Nanobody recognition of a secretion system C-terminal sorting domain

This site asks a binder to combine two kinds of chemistry. Exposed leucine, isoleucine and phenylalanine side chains invite nonpolar contact, but they lie beside lysines, an arginine and backbone groups that need either water or polar partners. The target is a bacterial secretion system C-terminal sorting domain-containing protein, possibly just one domain of it. All structures and binding effects described here come from computational prediction, not from experiment.

Target sequence: MYQNYPNPFNPSTTLRYSIPKESVVKLKIYNLLGKEVASLVNNSQPAGVYKYSFDGSNLSSGIYFIYLQAGDFVQTRKMTLLK

Starting nanobody: EVQLVESGGGLVQAGGSLRLSCAASGFTGDILVTYWYRQAPGKEREWVAAIDSKGKTDYADSVKGRFTISRDNSKNTVYLQMNSLKPEDTAVYYCNVVEEGKNGDVRWYWGQGTQVTVSS

Folding the sequences together gives this model.
């Protein structure tokens, strides 16, 4: 998973990842205190490169976690919303 | 080396109190947030409480008003004060610490857990 761009963001950012083979993908956003604030992907995806716009208009400024799971692979990155 | 040392679990009667501790050492980056989770036998791990680096806290609805998370920066230790304990609070309690890494990376550390048993 690539670093989101822009970062910091206001109010929108692009999330980008690639998967090398078909996998069940979960792409979720958590706030810093561990609460899920969005679920962007929760289905099987073929191999490829994916981009999603994430809109933080209804969220407070702060740190958020981007959680990506693709089969057995898990990666988490932080992003910063700065309004 | 990173170490998380949990303590304070035990057997207590319903209505009683316990204070759990999570002592952290060996971190080279800033700690962003500390969580408490719990897992009862045969159940999924459940988020209980959180405290961030600015002292902001949040709790699961099932423990609000009974549990208080706090931090002692001088000891680098996070506490969970558990009051008015119920048999349904019986679980293994886990400390989970998130350390800031480079370029948006974060590192997650789990303690080994401490058993809390609440008898009726």
């Amino acid at each position: 998973m690539y670093q989101n761009y822009p970062n910091p963001f206001n109010p929108s950012t692009t999330l980008r990842y690639s998967i090398p083979k078909e996998s069940v993908v979960k792409l979720k956003i958590y706030n810093l205190l561990g609460k899920e604030v969005a679920s962007l992907v929760n289905n099987s995806q073929p191999a490829g490169v994916y981009k999603y716009s994430f809109d933080g208009s209804n969220l407070s400024s702060g740190i958020y976690f981007i959680y990506l799971q693709a089969g057995d692979f898990v990666q988490t990155r932080k992003m910063t919303l700065l309004k | 080396e990173v170490q998380l040392v949990e303590s304070g679990g035990g057997l207590v009667q319903a209505g009683g109190s316990l204070r759990l501790s999570c002592a952290a050492s060996g971190f080279t980056g800033d700690i962003l947030v500390t969580y408490w989770y719990r897992q009862a036998p045969g159940k999924e791990r459940e988020w209980v409480a959180a405290i961030d680096s600015k002292g902001k806290t949040d709790y699961a609805d099932s423990v609000k008003g009974r549990f208080t998370i706090s931090r002692d920066n001088s000891k680098n230790t996070v506490y969970l004060q558990m009051n008015s304990l119920k048999p349904e609070d019986t679980a293994v309690y886990y400390c989970n610490v998130v350390e800031e890494g480079k370029n948006g990376d974060v590192r997650w550390y789990w303690g080994q857990g401490t058993q809390v048993t609440v008898s009726s």

Residues are numbered sequentially along each chain, without an antibody numbering scheme. In the starting model, CDR1, CDR2 and framework W47 meet the target's L32–K35 loop, while CDR1 and CDR3 reach the strands bearing its F65 and T76–K78. Mutations always refer to the nanobody, and the starting design serves as the current lead until displaced.

Step 1. L32->Q/D52->K/T57->V changes CDR1's contact with target F65, a CDR2 contact with target L32, and a threonine grazing target L33. Predicted affinity falls sharply, and the model cannot place the variant reliably. Glutamine may be too polar a partner for the phenyl ring, though the charge reversal could also contribute.

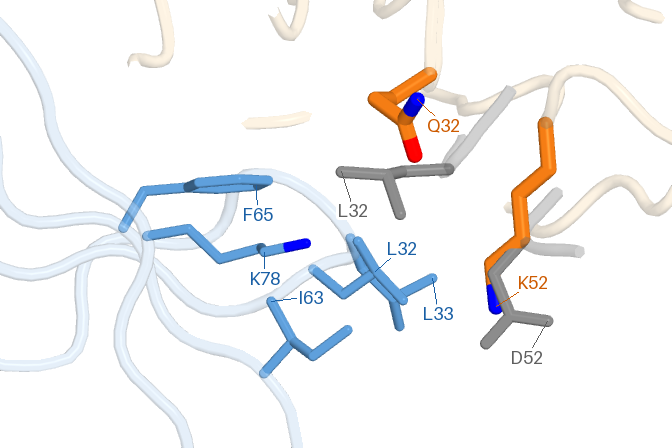
D52->K and L32->Q near target L32, L33 and F65, with old side chains gray, new ones orange and target residues blue. Here and below, any dashes link polar atoms that lie close in one sampled model; some don't hold up in repeat predictions, and the text doesn't count them.

Step 2. In L32->F/A50->L/T57->V, the leucine against target F65 becomes aromatic, and two CDR2 residues beside target L33 become more hydrophobic. The variant comes out far behind in the prediction, with no dependable pose. Nonpolar character is apparently not enough, perhaps because the larger groups do not fit.

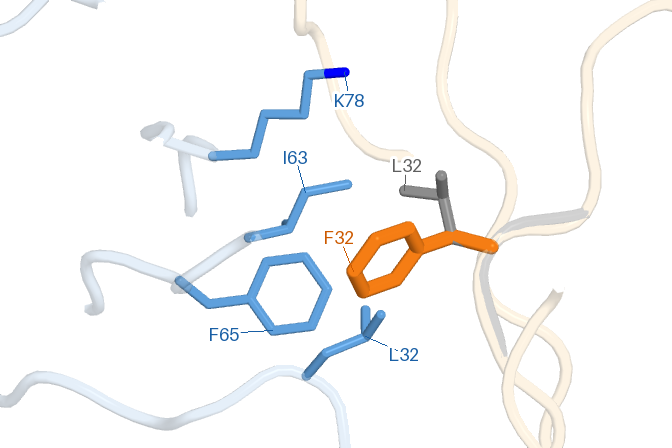
L32->F overlaid on the current lead's pose, near target I63, F65 and K78.

Step 3. Y35->N/N103->Y replaces the CDR1 tyrosine that hydrogen-bonds to the target's L32 backbone and covers its L33 and G34, along with a CDR3 residue whose backbone bonds to target R77. Predicted binding is greatly reduced and the docking is uncertain. Asparagine probably cannot match the tyrosine's reach.

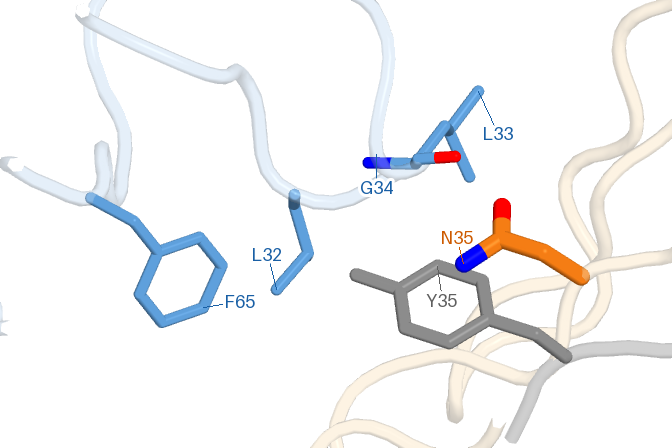
Y35->N beside target L32, L33 and G34.

Step 4. V33->I/D58->E lengthens the CDR1 valine touching target L32 and the CDR2 aspartate that forms a salt bridge with target K35. The pair is expected to hurt, and no trustworthy pose emerges. Both mutations conserve chemistry, which suggests that side-chain length matters at one position or both.

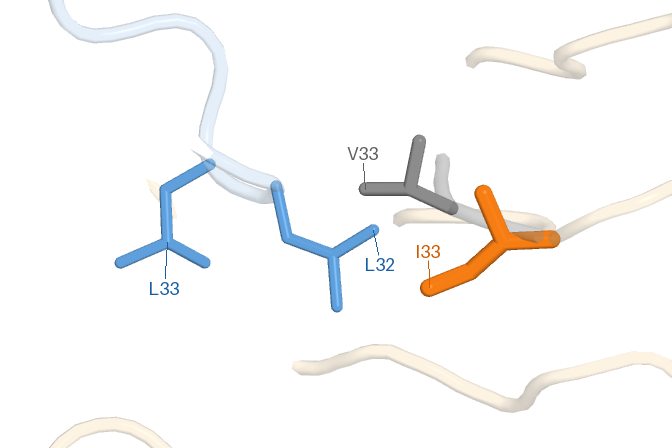
V33->I beside target L32 and L33.

Step 5. L32->R/K56->I/N103->Q alters residues that meet target F65, L33 and R77, respectively. The prediction puts the variant well behind, without a settled binding mode. An arginine at binder position 32 would bring positive charge near target K78, one possible cause.

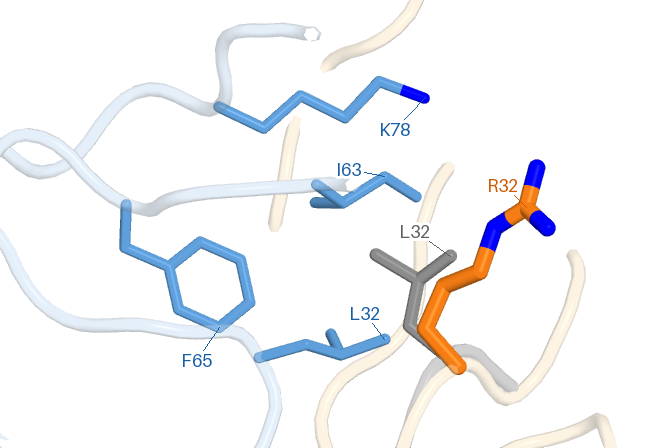
L32->R superimposed on the current lead's pose, near target I63, F65 and K78.

Step 6. L32->N/D52->M makes the partner of target F65 polar and the partner of target L32 nonpolar. Predicted affinity drops steeply, leaving the complex poorly defined. Whatever methionine offers, it seemingly cannot make up for losing the leucine and aspartate.

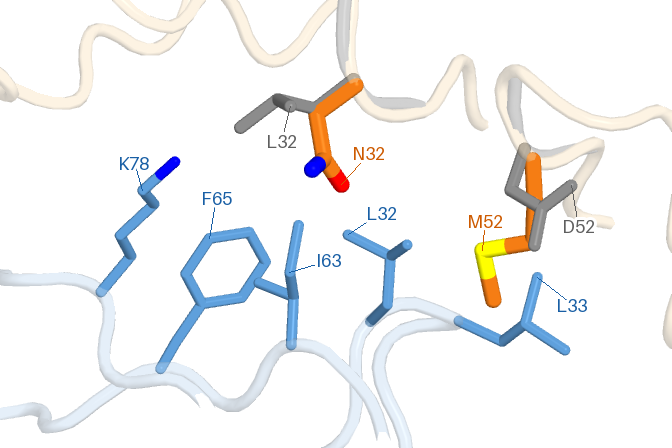
L32->N and D52->M overlaid on the current lead's pose, near target L32, L33 and F65.

Step 7. A50->R/I51->F/G104->D enlarges the alanine against target L33, its marginally involved neighbor, and the CDR3 glycine that shares a backbone hydrogen bond with target K78. The combination is expected to hurt badly, and its placement is unreliable. Arginine may crowd target L33, and CDR3 may need backbone angles that glycine adopts most easily.

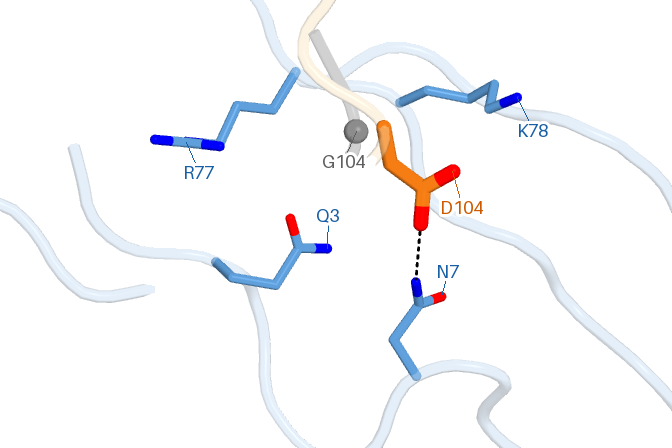
G104->D near target Q3, R77 and K78.

Step 8. V33->F/Y35->L/I51->W changes both CDR1 contacts with the target's L32–G34 stretch and an isoleucine skimming target L33. Predicted binding is much weaker, with no convincing pose. Leucine cannot supply the tyrosine's hydrogen bond, and the new rings may be too bulky.

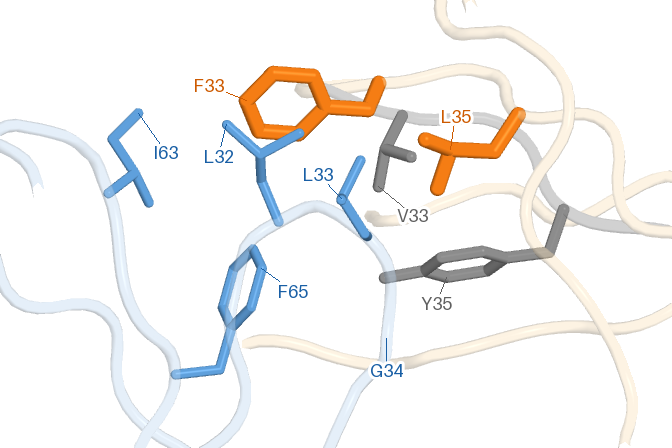
Y35->L and V33->F near target L32, L33, G34 and F65.

Step 9. Y35->F/I51->L removes the hydroxyl that bonds to the target's L32 backbone and reshapes a residue at the fringe of target L33. The variant falls far behind in the prediction and cannot be docked with confidence. Since the ring survives, the lost hydrogen bond is the likelier cause, although position 51 could affect how CDR2 folds.

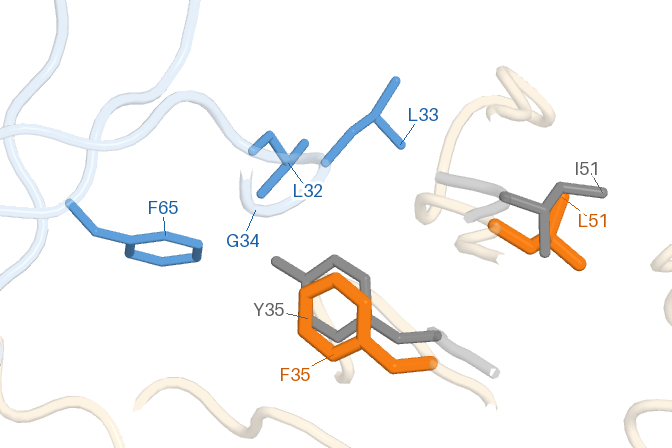
Y35->F and I51->L near target L32, L33 and G34.

Step 10. A50->L/G104->N/V106->E replaces the alanine at target L33, the glycine bonded to target K78, and a CDR3 valine resting on target F65 and T76. Predicted affinity falls heavily, and the pose is unresolved. Burying a carboxylate against a phenyl ring would be costly, and either enlarged residue could add strain.

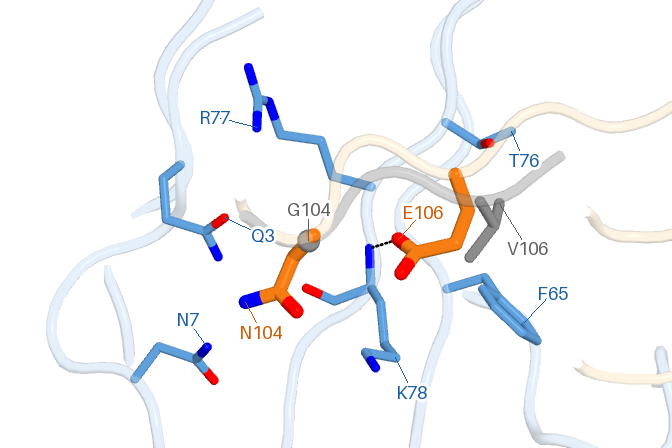
V106->E and G104->N near target F65, T76, R77 and K78.

Step 11. V33->F/D58->K/D105->K puts a ring on the residue touching target L32 and reverses the charges paired with target K35 and R77. Predicted binding is severely reduced, with no reliable arrangement of the chains. Repulsion from this basic surface is plausible, as is crowding at position 33.

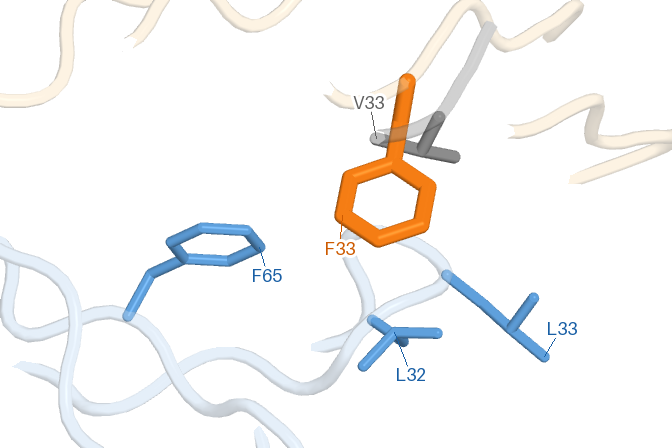
V33->F near target L32, L33 and F65.

Step 12. N103->K/D105->G changes two CDR3 residues that hold target R77, through a backbone hydrogen bond and a salt bridge, respectively. Predicted binding is essentially unchanged, and the current lead stays. K103 keeps the bond, which needs no particular side chain, while G105 only brushes the arginine. That salt bridge therefore appears dispensable.

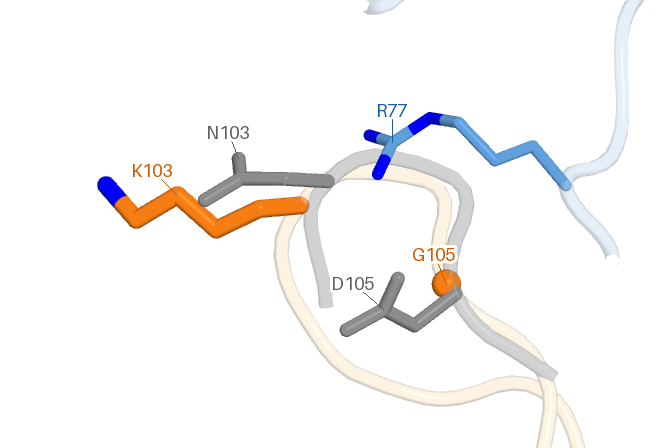
N103->K and D105->G beside target R77.

Step 13. Y35->Q/D52->Y/G104->E replaces the tyrosine bonded to the target's L32 backbone, the aspartate touching that leucine, and the glycine bonded to target K78. The variant trails by a wide margin in the prediction, and its pose is doubtful. Glutamine can donate a hydrogen bond but lacks the ring's rigid shape, and the other mutations may crowd their sites.

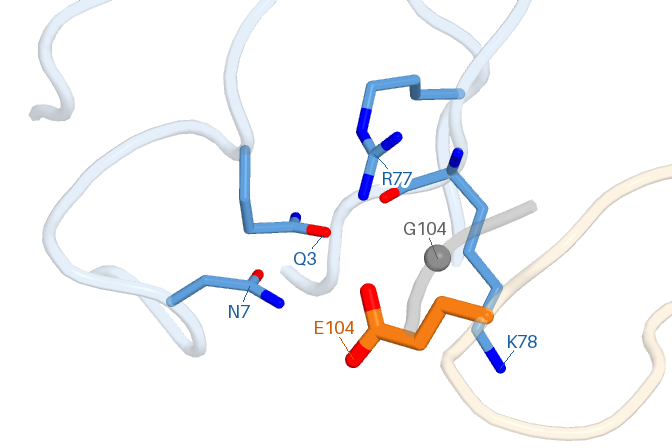
G104->E overlaid on the current lead's pose, near target Q3, R77 and K78.

Step 14. L32->A/Y35->R trims the leucine against target F65 and puts a charge in place of the tyrosine lying along target L32–G34. A large loss of affinity is predicted, without a credible pose. Alanine probably leaves a gap, while arginine may suit the leucine-rich loop poorly.

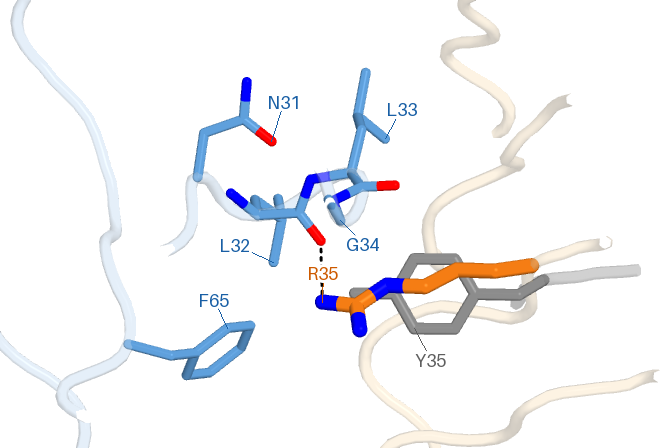
Y35->R near target L32, L33, G34 and F65.

Step 15. V33->A/V98->S shrinks the CDR1 valine against target L32 and the CDR3 valine against target F65. Predicted affinity rises sharply, and this variant becomes the current lead. Both smaller residues keep their contacts, while binder V106 gains target R77 and K78 and binder W108 gains F65. Removing bulk may let CDR3 settle closer, though neither mutation can be credited alone.

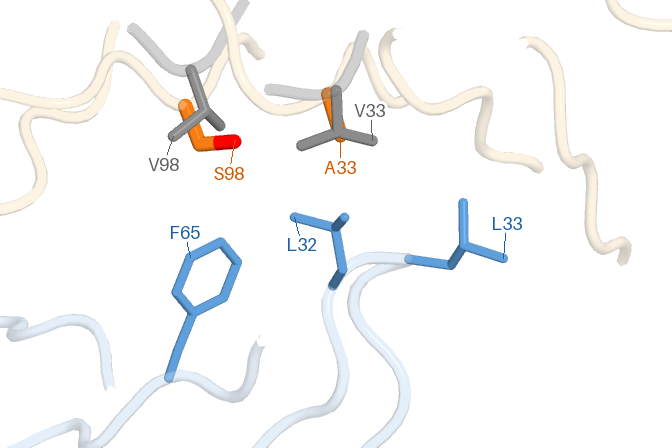
V33->A and V98->S near target L32, L33 and F65.

Step 16. E100->D/D105->N/W108->F alters three CDR3 residues. In the current lead, E100 forms a salt bridge with target K78, D105 now only skims target Q75 and T76, and W108 rests on target F65 and T76, hydrogen-bonding to the latter. Predicted binding is improved, and all three mutations are carried forward. D100 retains the salt bridge, N105 hydrogen-bonds to target Q75 and R77, and F108 keeps the packing without the hydrogen bond. The amide's new bonds may outweigh that loss.

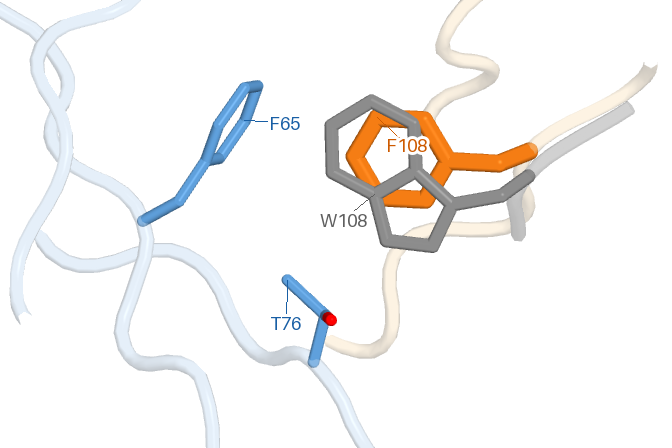
W108->F beside target F65 and T76.

Step 17. N103->Q/N105->T/V106->Q changes the two asparagines bonded to target R77 and the valine spanning target F65 and T76–K78. The variant comes out far behind the current lead in the prediction. Backbone bonds persist at 103 and 106, but T105 loses the hydrogen bonds to target Q75 and R77, and Q106 loses contact with K78. Binder S98 also leaves target F65, and D100 no longer nestles against K78. A polar side chain at 106 plausibly loosens this whole patch.

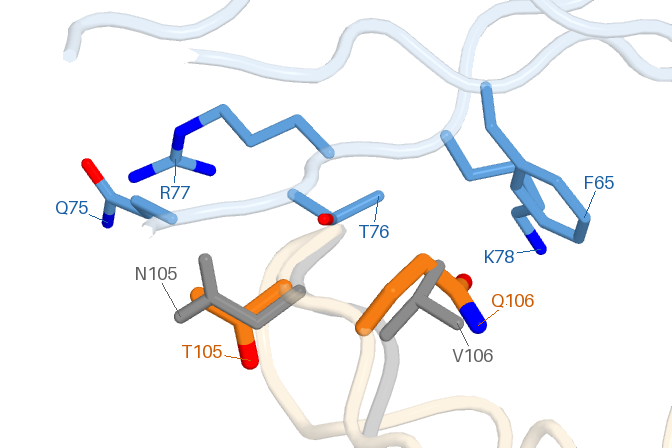
V106->Q and N105->T near target F65 and Q75–K78.

Step 18. D52->G/D58->N/S98->T alters the aspartate against target L32 and L33, the aspartate paired with target K35, and the serine at target F65. Predicted binding is strongly reduced. G52 hardly reaches the leucines, N58 keeps target L33 but loses the salt bridge, and T98 still meets F65. Binder Y35, W47 and F108 lose their packing against target G34, K35 and F65, respectively. A weaker CDR2 grip may be responsible, or renewed branching at 98.

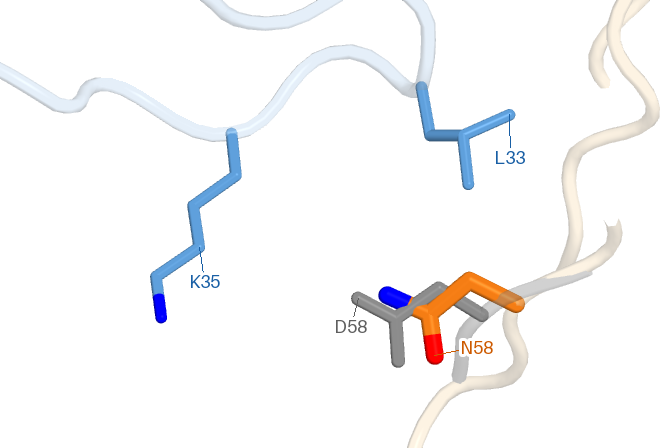
D58->N beside target L33 and K35.

Step 19. L32->F/Y35->W/K56->E enlarges the CDR1 residues at target F65 and L32–G34, and reverses the charge of a lysine lying against target L33. Predicted affinity falls far below that of the current lead. F32 spreads onto target L32, I63 and K78, and W35 reaches target L32 and F65 while keeping the backbone hydrogen bond. However, E56 scarcely meets target L33, binder D58 loses that contact, and binder A33 loses target L32. The larger rings may prop the surfaces apart despite touching more residues.

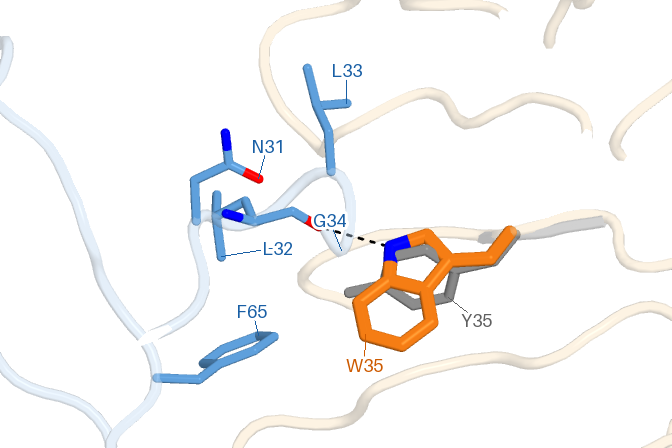
Y35->W near target L32, L33, G34 and F65.

The best design overall is that of step 16, carrying V33->A/V98->S/E100->D/D105->N/W108->F. It comes out far ahead of the start in the prediction, with a confidently modelled interface.

Final nanobody: EVQLVESGGGLVQAGGSLRLSCAASGFTGDILATYWYRQAPGKEREWVAAIDSKGKTDYADSVKGRFTISRDNSKNTVYLQMNSLKPEDTAVYYCNVSEDGKNGNVRFYWGQGTQVTVSS

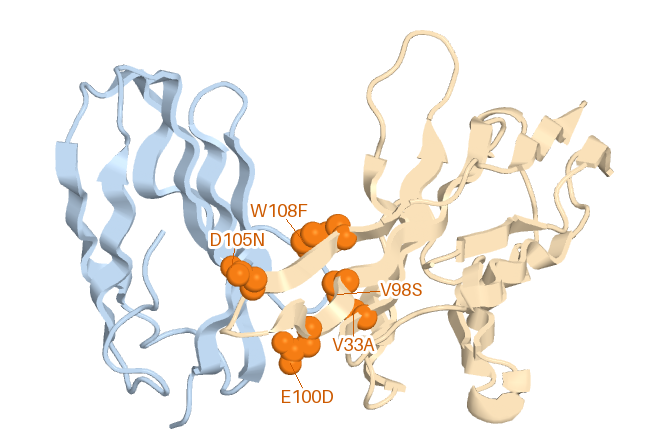
The final complex, with the target pale blue, the nanobody pale orange and side chains that differ from the start as orange spheres.

Because every step combines mutations, preferences at single positions remain inferences. Around the target's L32–K35 loop, the predictions favor binder Y35 for its ring and hydroxyl, W47 for its hydrogen bond to the target backbone, and small residues at 33 and 50. Binder D52 and K56 flank the target's leucines, and D58 pairs with its K35.

At target F65, they favor moderate nonpolar side chains, namely binder L32, V106 and F108, with a small serine at 98. Along target Q75–K78, they favor a short acid at binder position 100, glycine at 104 and an amide at 105. Position 103 binds through its backbone and appears more tolerant.

The changes to avoid, as predicted, are extra bulk at binder positions 32, 33, 35 and 50, polar groups at 32 or 106, a side chain at 104, and replacement of Y35 or D58. The modelled site favors a close fit over larger side chains.